An arginine in one of the target's helices, directly followed by a second, gives this binding site its positively charged character. The target is a ketopantoate reductase family protein from Bacillales, possibly a single domain of it, and the binder is a nanobody of 114 residues. Every structure and outcome here comes from a predictive model, without measurement, and real binding may differ.

Target sequence: MGTKQNRLLIFGAGVIGSVYAVRFAQYGLDVTILARGKRLDELRRNGLRYNDNGTIKQIAVKTIEKLDNDDIYDFIFVPVRYDQAESALTALKDNQSKTIVTLINTIGYDTWLEIVGDRLLPGFPGAGGDI

Starting nanobody: DVQLQESGGGLVQAGGSLRLSCAASGSISSIVVLGWWRQAPGKEREFVARIFNGKDPELADSVKGRFTISIDSAENTLALQMNRLKPEDTAVYYCFASNGTEYWGQGTQVTVSS

Computed backbone of the complex, before any changes:
């Protein structure tokens, strides 16, 4: 019973982030989602809502509003569109977590490497979207 | 049709403690979120604490280390233990429940004097 799970952060509560957070939570993983404003308040009141064969269901998700530099996650997933990637990775620059997984289909990520260095683990949406 | 009834509010000096209780009745078996929100005069209602599916407590940063949220499942009550109270904690505290439909209690006043 006491096997410590990896701490997973979904860095953003948009559509992509919510889908990944639902899947991780369904598998019983220790997932937290970063959210702000009205979205954060909605998540605190109702959790994540998702469609299960025509029925809307709720699933638990831990939330944070701010990621401190010394708040360490084993994996930080960055589920944003290409045009948001630099901003998201810049926000993660000083956080001490070792592994940042992008879920953006692109071949040009040199700028991302300049921001977060060898912490970057590029992922492809197809692999993530099969959960 | 879930009913929520708060109790335990009152006047307390800064540094003191209060324990709020919320009794839940009605169609409670499907509730997945229980929690506390508060509203100070002239301000929007703000998050204090919640529990999801009887576990995984989450507290607002402003109350972490001072407040504890818990459930007594035998009595179907939600509790908020409030320690080291500050004047800034003065507000009406609302019990909250959700099963997809949101239910709110009537609120209980907590007043912290300096």
């Amino acid at each position: 019973m006491g096997t410590k799970q990896n701490r997973l952060l979904i860095f953003g509560a948009g559509v992509i982030g919510s889908v990944y957070a639902v899947r991780f939570a369904q598998y019983g993983l220790d997932v937290t989602i970063l959210a702000r404003g009205k979205r954060l308040d909605e998540l605190r009141r109702n959790g994540l809502r998702y469609n299960d064969n025509g029925t809307i269901k709720q699933i638990a998700v831990k939330t944070i509003e701010k990621l401190d530099n010394d708040d360490i996650y084993d994996f930080i997933f960055v589920p944003v569109r290409y045009d948001q990637a630099e901003s998201a990775l810049t926000a993660l620059k000083d956080n001490q977590s070792k592994t940042i997984v992008t879920l953006i289909n692109t071949i040009g990520y040199d700028t991302w490497l300049e921001i977060v260095g060898d912490r970057l683990l590029p992922g492809f949406p197809g692999a993530g979207g099969d959960i | 049709d879930v009913q929520l009834q708060e109790s335990g509010g009152g006047l307390v000096q800064a540094g003191g403690s209060l324990r709020l209780s919320c009794a839940a009745s009605g169609s409670i078996s499907s509730i997945v979120v229980l929690g506390w929100w508060r509203q100070a005069p002239g301000k929007e209602r703000e998050f204090v604490a919640r529990i999801f599916n009887g576990k995984d407590p989450e507290l607002a940063d402003s109350v972490k280390g001072r407040f504890t949220i818990s459930i007594d499942s035998a009595e179907n009550t939600l509790a908020l233990q409030m320690n080291r109270l500050k004047p800034e904690d003065t507000a009406v505290y609302y019990c909250f429940a959700s099963n997809g439909t949101e239910y709110w209690g009537q609120g209980t006043q907590v007043t912290v004097s300096s």

Numbering runs sequentially along each chain, with no antibody scheme applied. The two arginines are the target's Arg44 and Arg45. In the starting model, the binder's framework residue Trp37 rests against both, while Phe47 and the CDR2 residues Arg50 and Glu58 meet Arg44. In CDR3, Phe96 and Glu102 meet Arg45. Further contacts reach the target's Asn46 and the stretch from Gln58 to Thr63. Each round makes one replacement in the incumbent, the best design so far, and is judged against it.

The first round, p.Ser98Asp in CDR3, is predicted to be strongly deleterious. The binder's serine forms hydrogen bonds with the target's Asn46 and Gln58, whereas with aspartate the model finds no reliable binding arrangement. A hydroxyl can both donate and accept hydrogen bonds, but a carboxylate only accepts them and is costly to shield from water. Either difference could outweigh any attraction to the nearby arginines.

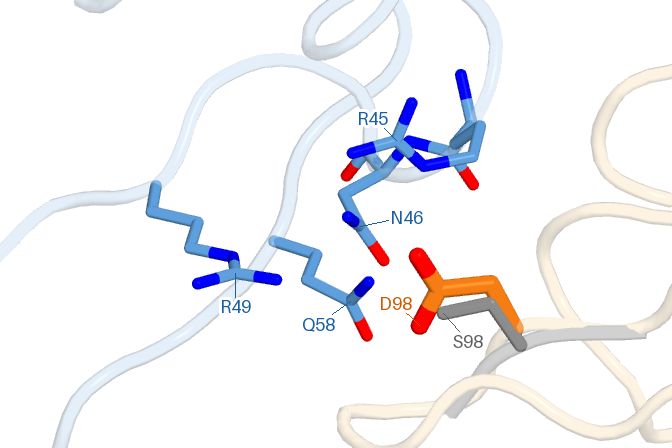
p.Ser98Asp laid onto the earlier pose beside Arg45, Asn46, Arg49 and Gln58, with the old side chain gray, the new one orange and target residues blue. Dashes in these pictures mark polar contacts in a single prediction; some don't hold up in repeat predictions, and the text doesn't count them.

At the same position, p.Ser98Ala is predicted to diminish binding. Alanine only grazes the target's Arg45 and Asn46, and both serine hydrogen bonds disappear, along with the bond from the binder's Gly100 backbone to the target's Gln58. Since alanine is serine without its hydroxyl, this suggests that the polar group helps hold CDR3 in place.

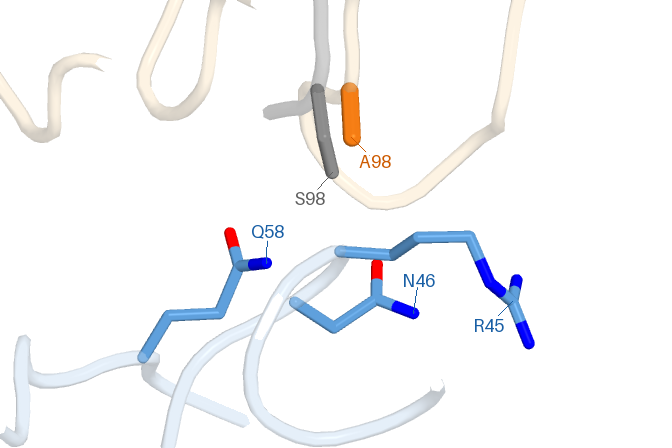
p.Ser98Ala with the target's Arg45, Asn46 and Gln58.

In CDR2, p.Arg50Trp brings a steep fall in predicted binding. The binder's arginine lies against the target's Arg44 and hydrogen bonds to the backbone of Leu43, Arg44 and Val61. Tryptophan yields no dependable model of the complex. Its rigid ring carries a single donor, probably a poor substitute for a guanidinium group that can serve several backbone carbonyls at once.

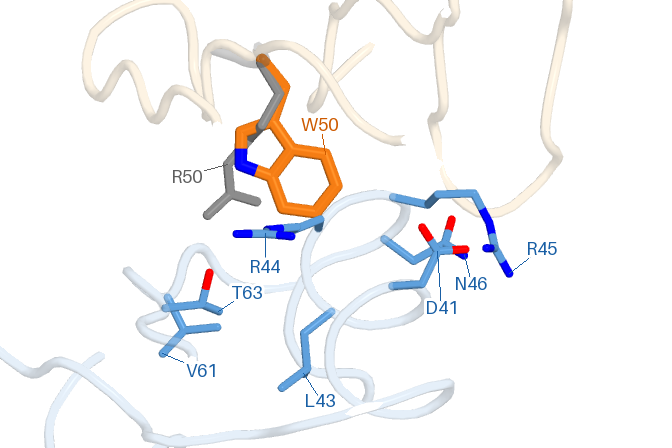
p.Arg50Trp laid onto the earlier pose, near target residues including Leu43, Arg44 and Val61.

The replacement p.Arg50Ile is also predicted to be highly deleterious, and again the binder's placement becomes uncertain. Isoleucine is smaller than tryptophan, so excess bulk is unlikely to be the whole explanation. Its hydrocarbon side chain cannot supply arginine's hydrogen bonds to the target backbone.

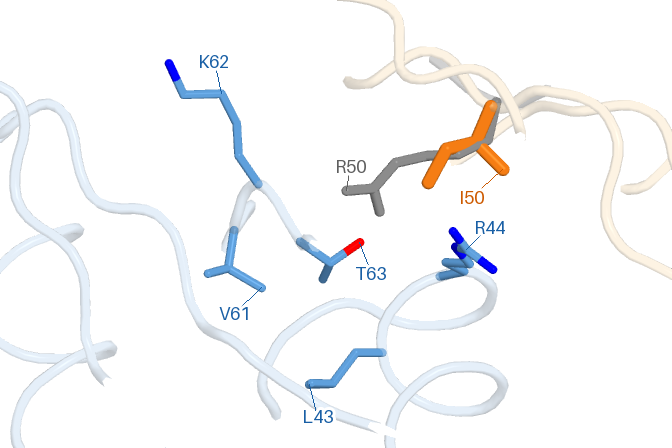
p.Arg50Ile laid onto the earlier pose, with the target's Leu43, Arg44, Val61, Lys62 and Thr63.

Back in CDR3, p.Glu102Arg is predicted to diminish binding sharply. The binder's glutamate packs against the target's Arg45, forms a salt bridge with it and hydrogen bonds to Asn46. The variant has no credible pose. Reversing the charge removes Arg45's acidic partner and would probably add repulsion as well.

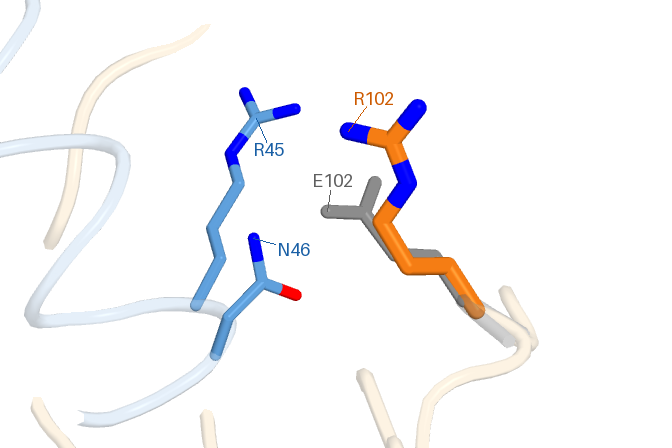
p.Glu102Arg with the target's Arg45 and Asn46.

With p.Ser98Ile, the predicted effect is deleterious. The hydrogen bonds to the target's Asn46 and Gln58 give way to glancing contacts along Arg44 to Gly47 and with Ala60, and the binder shifts. Its Val32 and Val33 lose their packing, its Phe52 gains the target's Val61 and Lys62, and its own Arg45 approaches the like-charged Arg45 of the target. Greater hydrophobic bulk does not appear to make up for the hydroxyl.

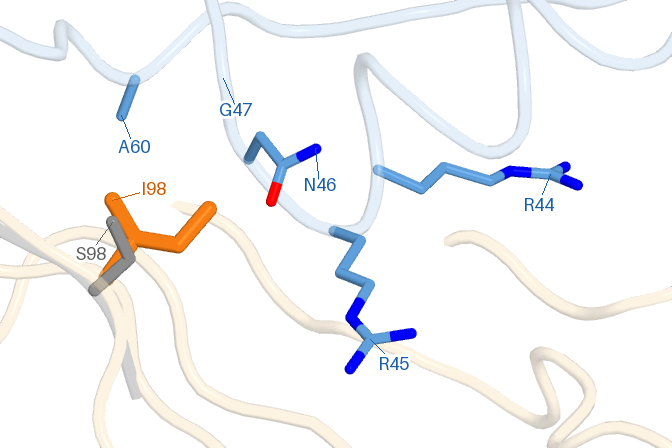
p.Ser98Ile with the old binder laid onto the new pose, near the target's Arg44, Arg45, Asn46, Gly47 and Ala60.

In CDR1, p.Val33Ile is predicted to boost binding. Valine sits against the target's Arg45 and Asn46; isoleucine keeps Asn46 and trades Arg45 for Ala60. The binder's Phe52 also gains contact with the target's Val61, and the binder's Gly100 backbone forms a hydrogen bond to the target's Arg49. One extra carbon plausibly fills space toward Ala60 and lets the neighboring loops settle. This design becomes the incumbent.

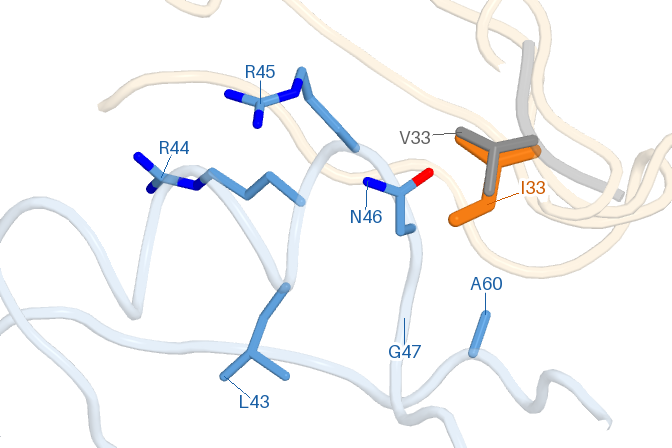
p.Val33Ile beside target residues Leu43 to Gly47 and Ala60.

The CDR2 replacement p.Phe52Leu is predicted to be neutral. Leucine covers the same target residues as phenylalanine, Ala60, Val61 and Lys62, so an aromatic ring seems optional. Elsewhere, the binder's Glu58 gains packing on the target's Lys62 but loses its salt bridge to Arg44, the binder's Val32 and Glu102 lose packing, and its Asp61 nears the target's similarly charged Glu65. The contacts do not explain why these changes cost so little. Phe52 stays.

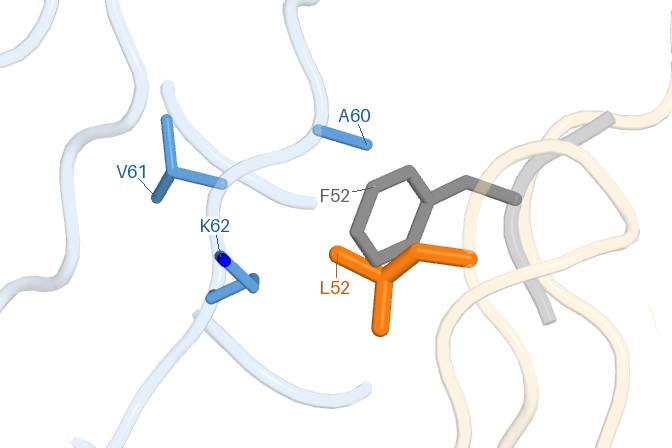
p.Phe52Leu with the target's Ala60, Val61 and Lys62.

Predicted binding is also about unchanged by p.Ser98Asn. Asparagine preserves the hydrogen bonds to the target's Asn46 and Gln58 and adds one to the Arg45 backbone. However, the binder's Gly100 and Glu102 lose their respective bonds to the target's Arg49 and Asn46, and binder Asp61 again approaches target Glu65. Taken with aspartate, alanine and isoleucine, this suggests that position 98 needs an uncharged polar group able to donate a hydrogen bond. The incumbent keeps serine.

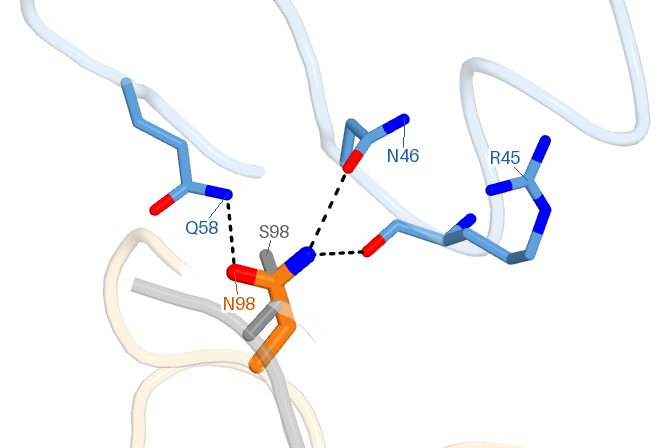
p.Ser98Asn with the target's Arg45, Asn46 and Gln58.

Next door in CDR3, p.Asn99Gln is predicted to have a neutral effect. Both amides merely brush the target's Gln58, so the longer side chain finds no new partner. The binder's Ser98 picks up a hydrogen bond to the target's Arg45 backbone, with no clear advantage overall, and the replacement is not kept.

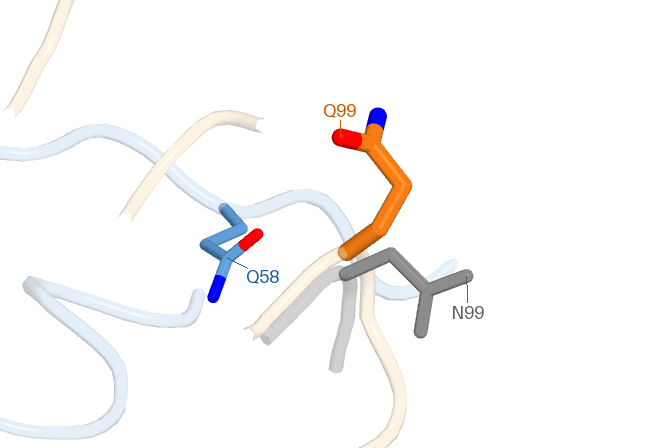
p.Asn99Gln with the target's Gln58.

A large loss of binding is predicted for p.Glu102Tyr. Glutamate's salt bridge to the target's Arg45 and hydrogen bond to Asn46 are replaced by no trustworthy interface at all. Tyrosine can stack with arginine and form hydrogen bonds, but it is uncharged. Together with the arginine variant, it points to negative charge as the likely requirement here.

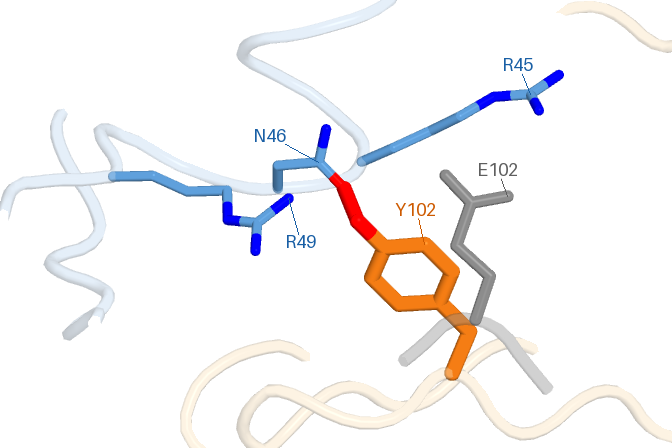
p.Glu102Tyr with the target's Arg45, Asn46 and Arg49.

The replacement p.Arg50Val is predicted to diminish binding greatly, leaving the model unable to place the binder with confidence. Valine is short and nonpolar, and presumably has neither the reach nor the donors to engage the backbone of the target's Leu43, Arg44 and Val61 as arginine does.

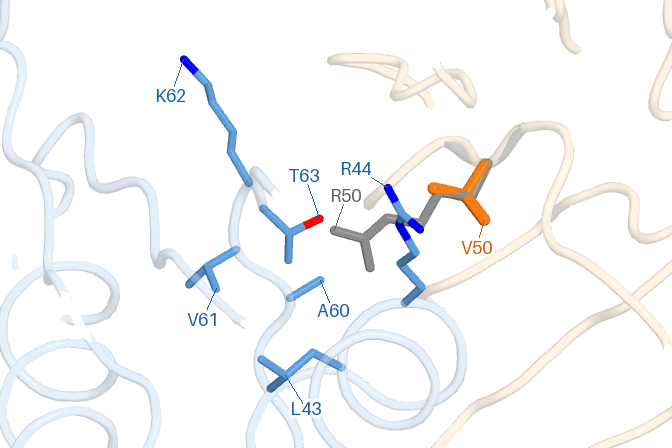
p.Arg50Val laid onto the earlier pose, with the target's Leu43, Arg44 and Ala60 to Thr63.

At the base of CDR3, p.Phe96Trp is predicted to be severely deleterious. The binder's phenylalanine lies against the target's Arg45, but tryptophan gives no convincing pose. Although both rings can pair well with arginine, the larger one may not fit where the binder's Trp37 and Glu102 already crowd around the same residue.

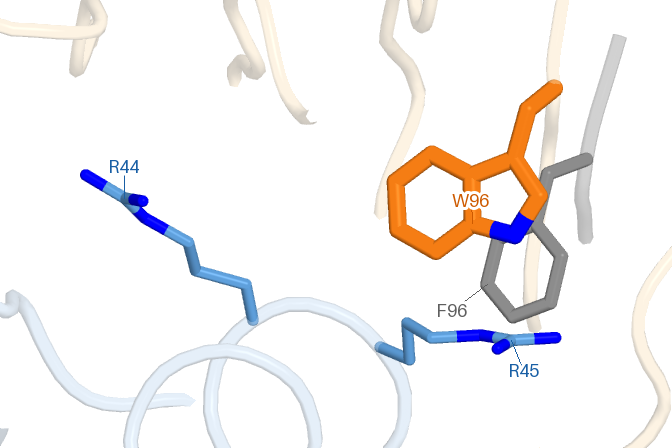
p.Phe96Trp with the target's Arg44 and Arg45.

Predicted binding drops heavily with p.Glu58Lys in CDR2. In the incumbent, this glutamate forms a salt bridge with the target's Arg44, rests against Thr63 and hydrogen bonds to that residue's side chain and backbone. With lysine, no reliable complex emerges. It cannot accept those hydrogen bonds, and its charge would probably be repelled by Arg44.

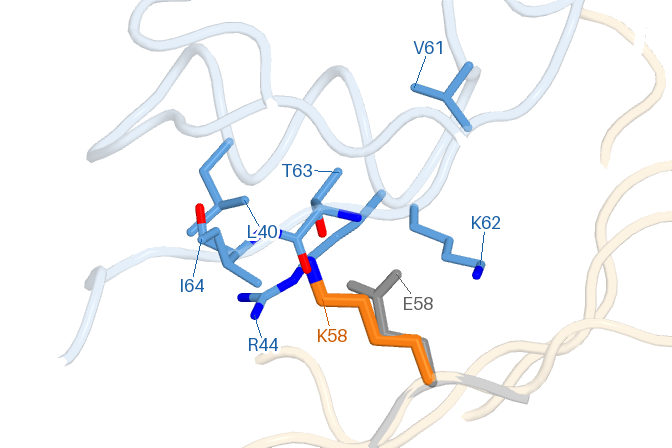
p.Glu58Lys laid onto the earlier pose, near target residues including Arg44, Lys62 and Thr63.

In CDR3, p.Gly100Arg is predicted to be markedly deleterious. The binder's glycine uses its backbone to hydrogen bond to the target's Arg49 and Gln58. Arginine loses these bonds and only skims Arg49, Thr55 and Ile56, although the binder's Asn99 backbone now bonds to Arg49. Farther away, the binder's Ile33, Phe52 and Glu58 each give up a contact. Placing a positive charge beside the target's Arg49 may be what unsettles the interface.

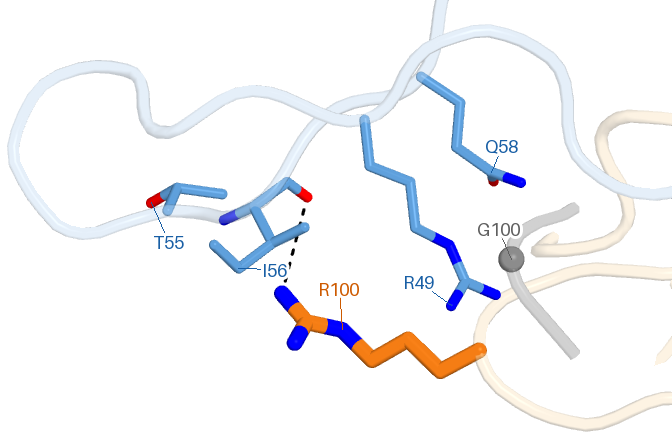
p.Gly100Arg with the target's Arg49, Thr55, Ile56 and Gln58.

The replacement p.Gly100Leu is predicted to be beneficial. Leucine retains glycine's backbone hydrogen bonds to the target's Arg49 and Gln58, and adds side chain packing against both and against Ile56. The binder's Ser98 also gains a bond to the target's Arg45 backbone. There is evidently room for a side chain, and an uncharged, hydrophobic one seems to suit Ile56 and the carbon stems of its neighbors. The new incumbent carries both Ile33 and Leu100.

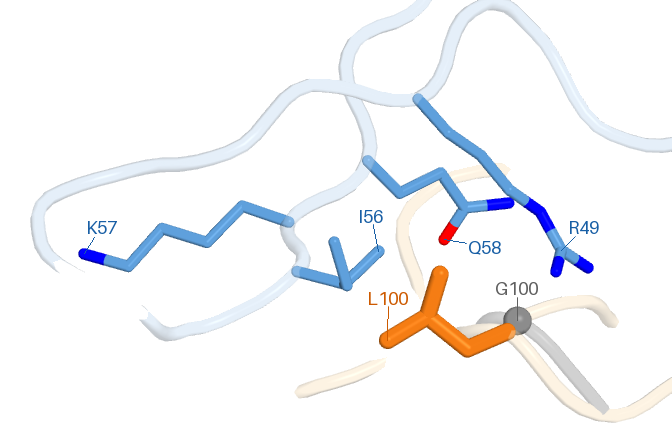
p.Gly100Leu with the target's Arg49, Ile56, Lys57 and Gln58.

Made on that design, p.Arg50Thr is predicted to diminish binding. Threonine scarcely reaches the target's Arg44, and the bonds to the Leu43, Arg44 and Val61 backbone vanish. The binder's Trp37 gains packing on the target's Asp41, while its Ile33 loses Ala60. The decline is milder than for tryptophan, isoleucine or valine, but the incumbent has changed, so threonine itself cannot be credited. Arginine's long reach and multiple donors remain the likeliest reason it is preferred.

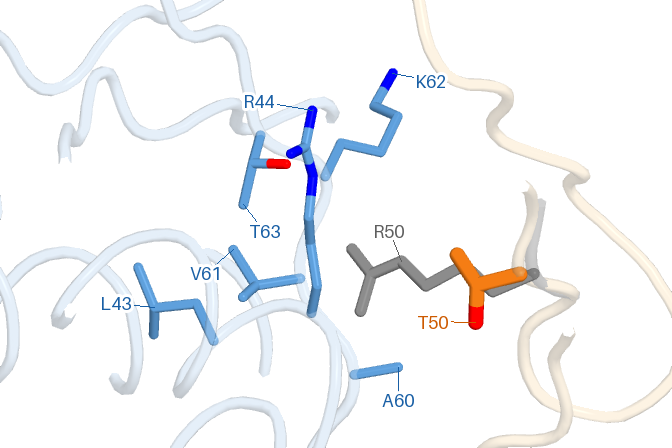
p.Arg50Thr with the target's Leu43, Arg44 and Ala60 to Thr63.

For p.Asn99Ile, the prediction is strongly deleterious. Asparagine makes only faint contact with the target's Gln58, and isoleucine has no consistent partner. Yet the binder moves, and its Leu100 no longer packs against the target's Arg49, Ile56 or Gln58. The weak original contact cannot account for this. Since glutamine is tolerated, a branched, nonpolar residue may disturb the shape of CDR3.

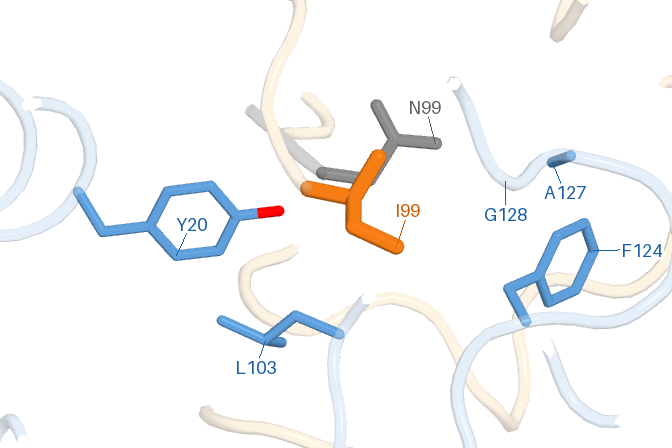
p.Asn99Ile with the old binder laid onto the new pose, and the target's Tyr20, Leu103, Phe124, Ala127 and Gly128.

The best design overall is p.Val33Ile/p.Gly100Leu. It is predicted to bind far better than the starting nanobody, and its interface is modelled with confidence.

Final nanobody: DVQLQESGGGLVQAGGSLRLSCAASGSISSIVILGWWRQAPGKEREFVARIFNGKDPELADSVKGRFTISIDSAENTLALQMNRLKPEDTAVYYCFASNLTEYWGQGTQVTVSS

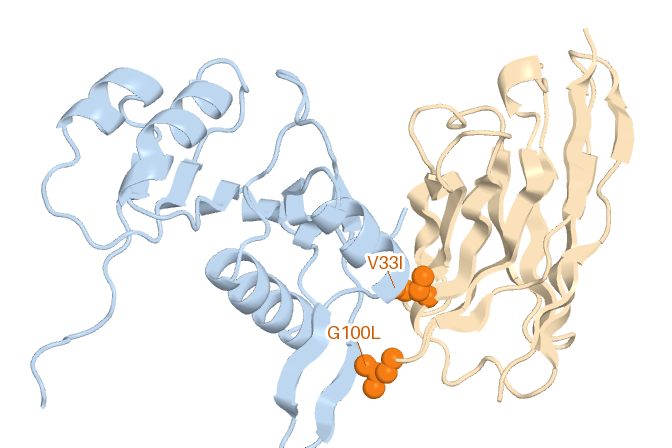
The final complex, with the target pale blue, the binder pale orange and the side chains of Ile33 and Leu100 as orange spheres.

The predictions favor a binder that meets the target's Arg44 and Arg45 with acidic and aromatic side chains. The binder's Glu58 and Glu102 supply the charge, while Trp37, Phe47, Phe96 and Trp104 supply the rings, although only Phe96 among those rings was varied. Binder position 50 is best served by arginine, whose donors reach the target backbone, and position 98 by an uncharged polar residue, serine or asparagine, that bonds to the target's Asn46 and Gln58.

Around this polar center, the predictions reward moderate hydrophobic side chains on the binder: isoleucine at 33 toward the target's Ala60, leucine at 100 against the target's Arg49, Ile56 and Gln58, and phenylalanine or leucine at 52. Position 99 accepts either amide. They argue against positive charge at binder positions 58, 100 and 102, tyrosine at 102, tryptophan at 96, aspartate or nonpolar residues at 98, isoleucine at 99, and giving up the backbone hydrogen bonds of Arg50.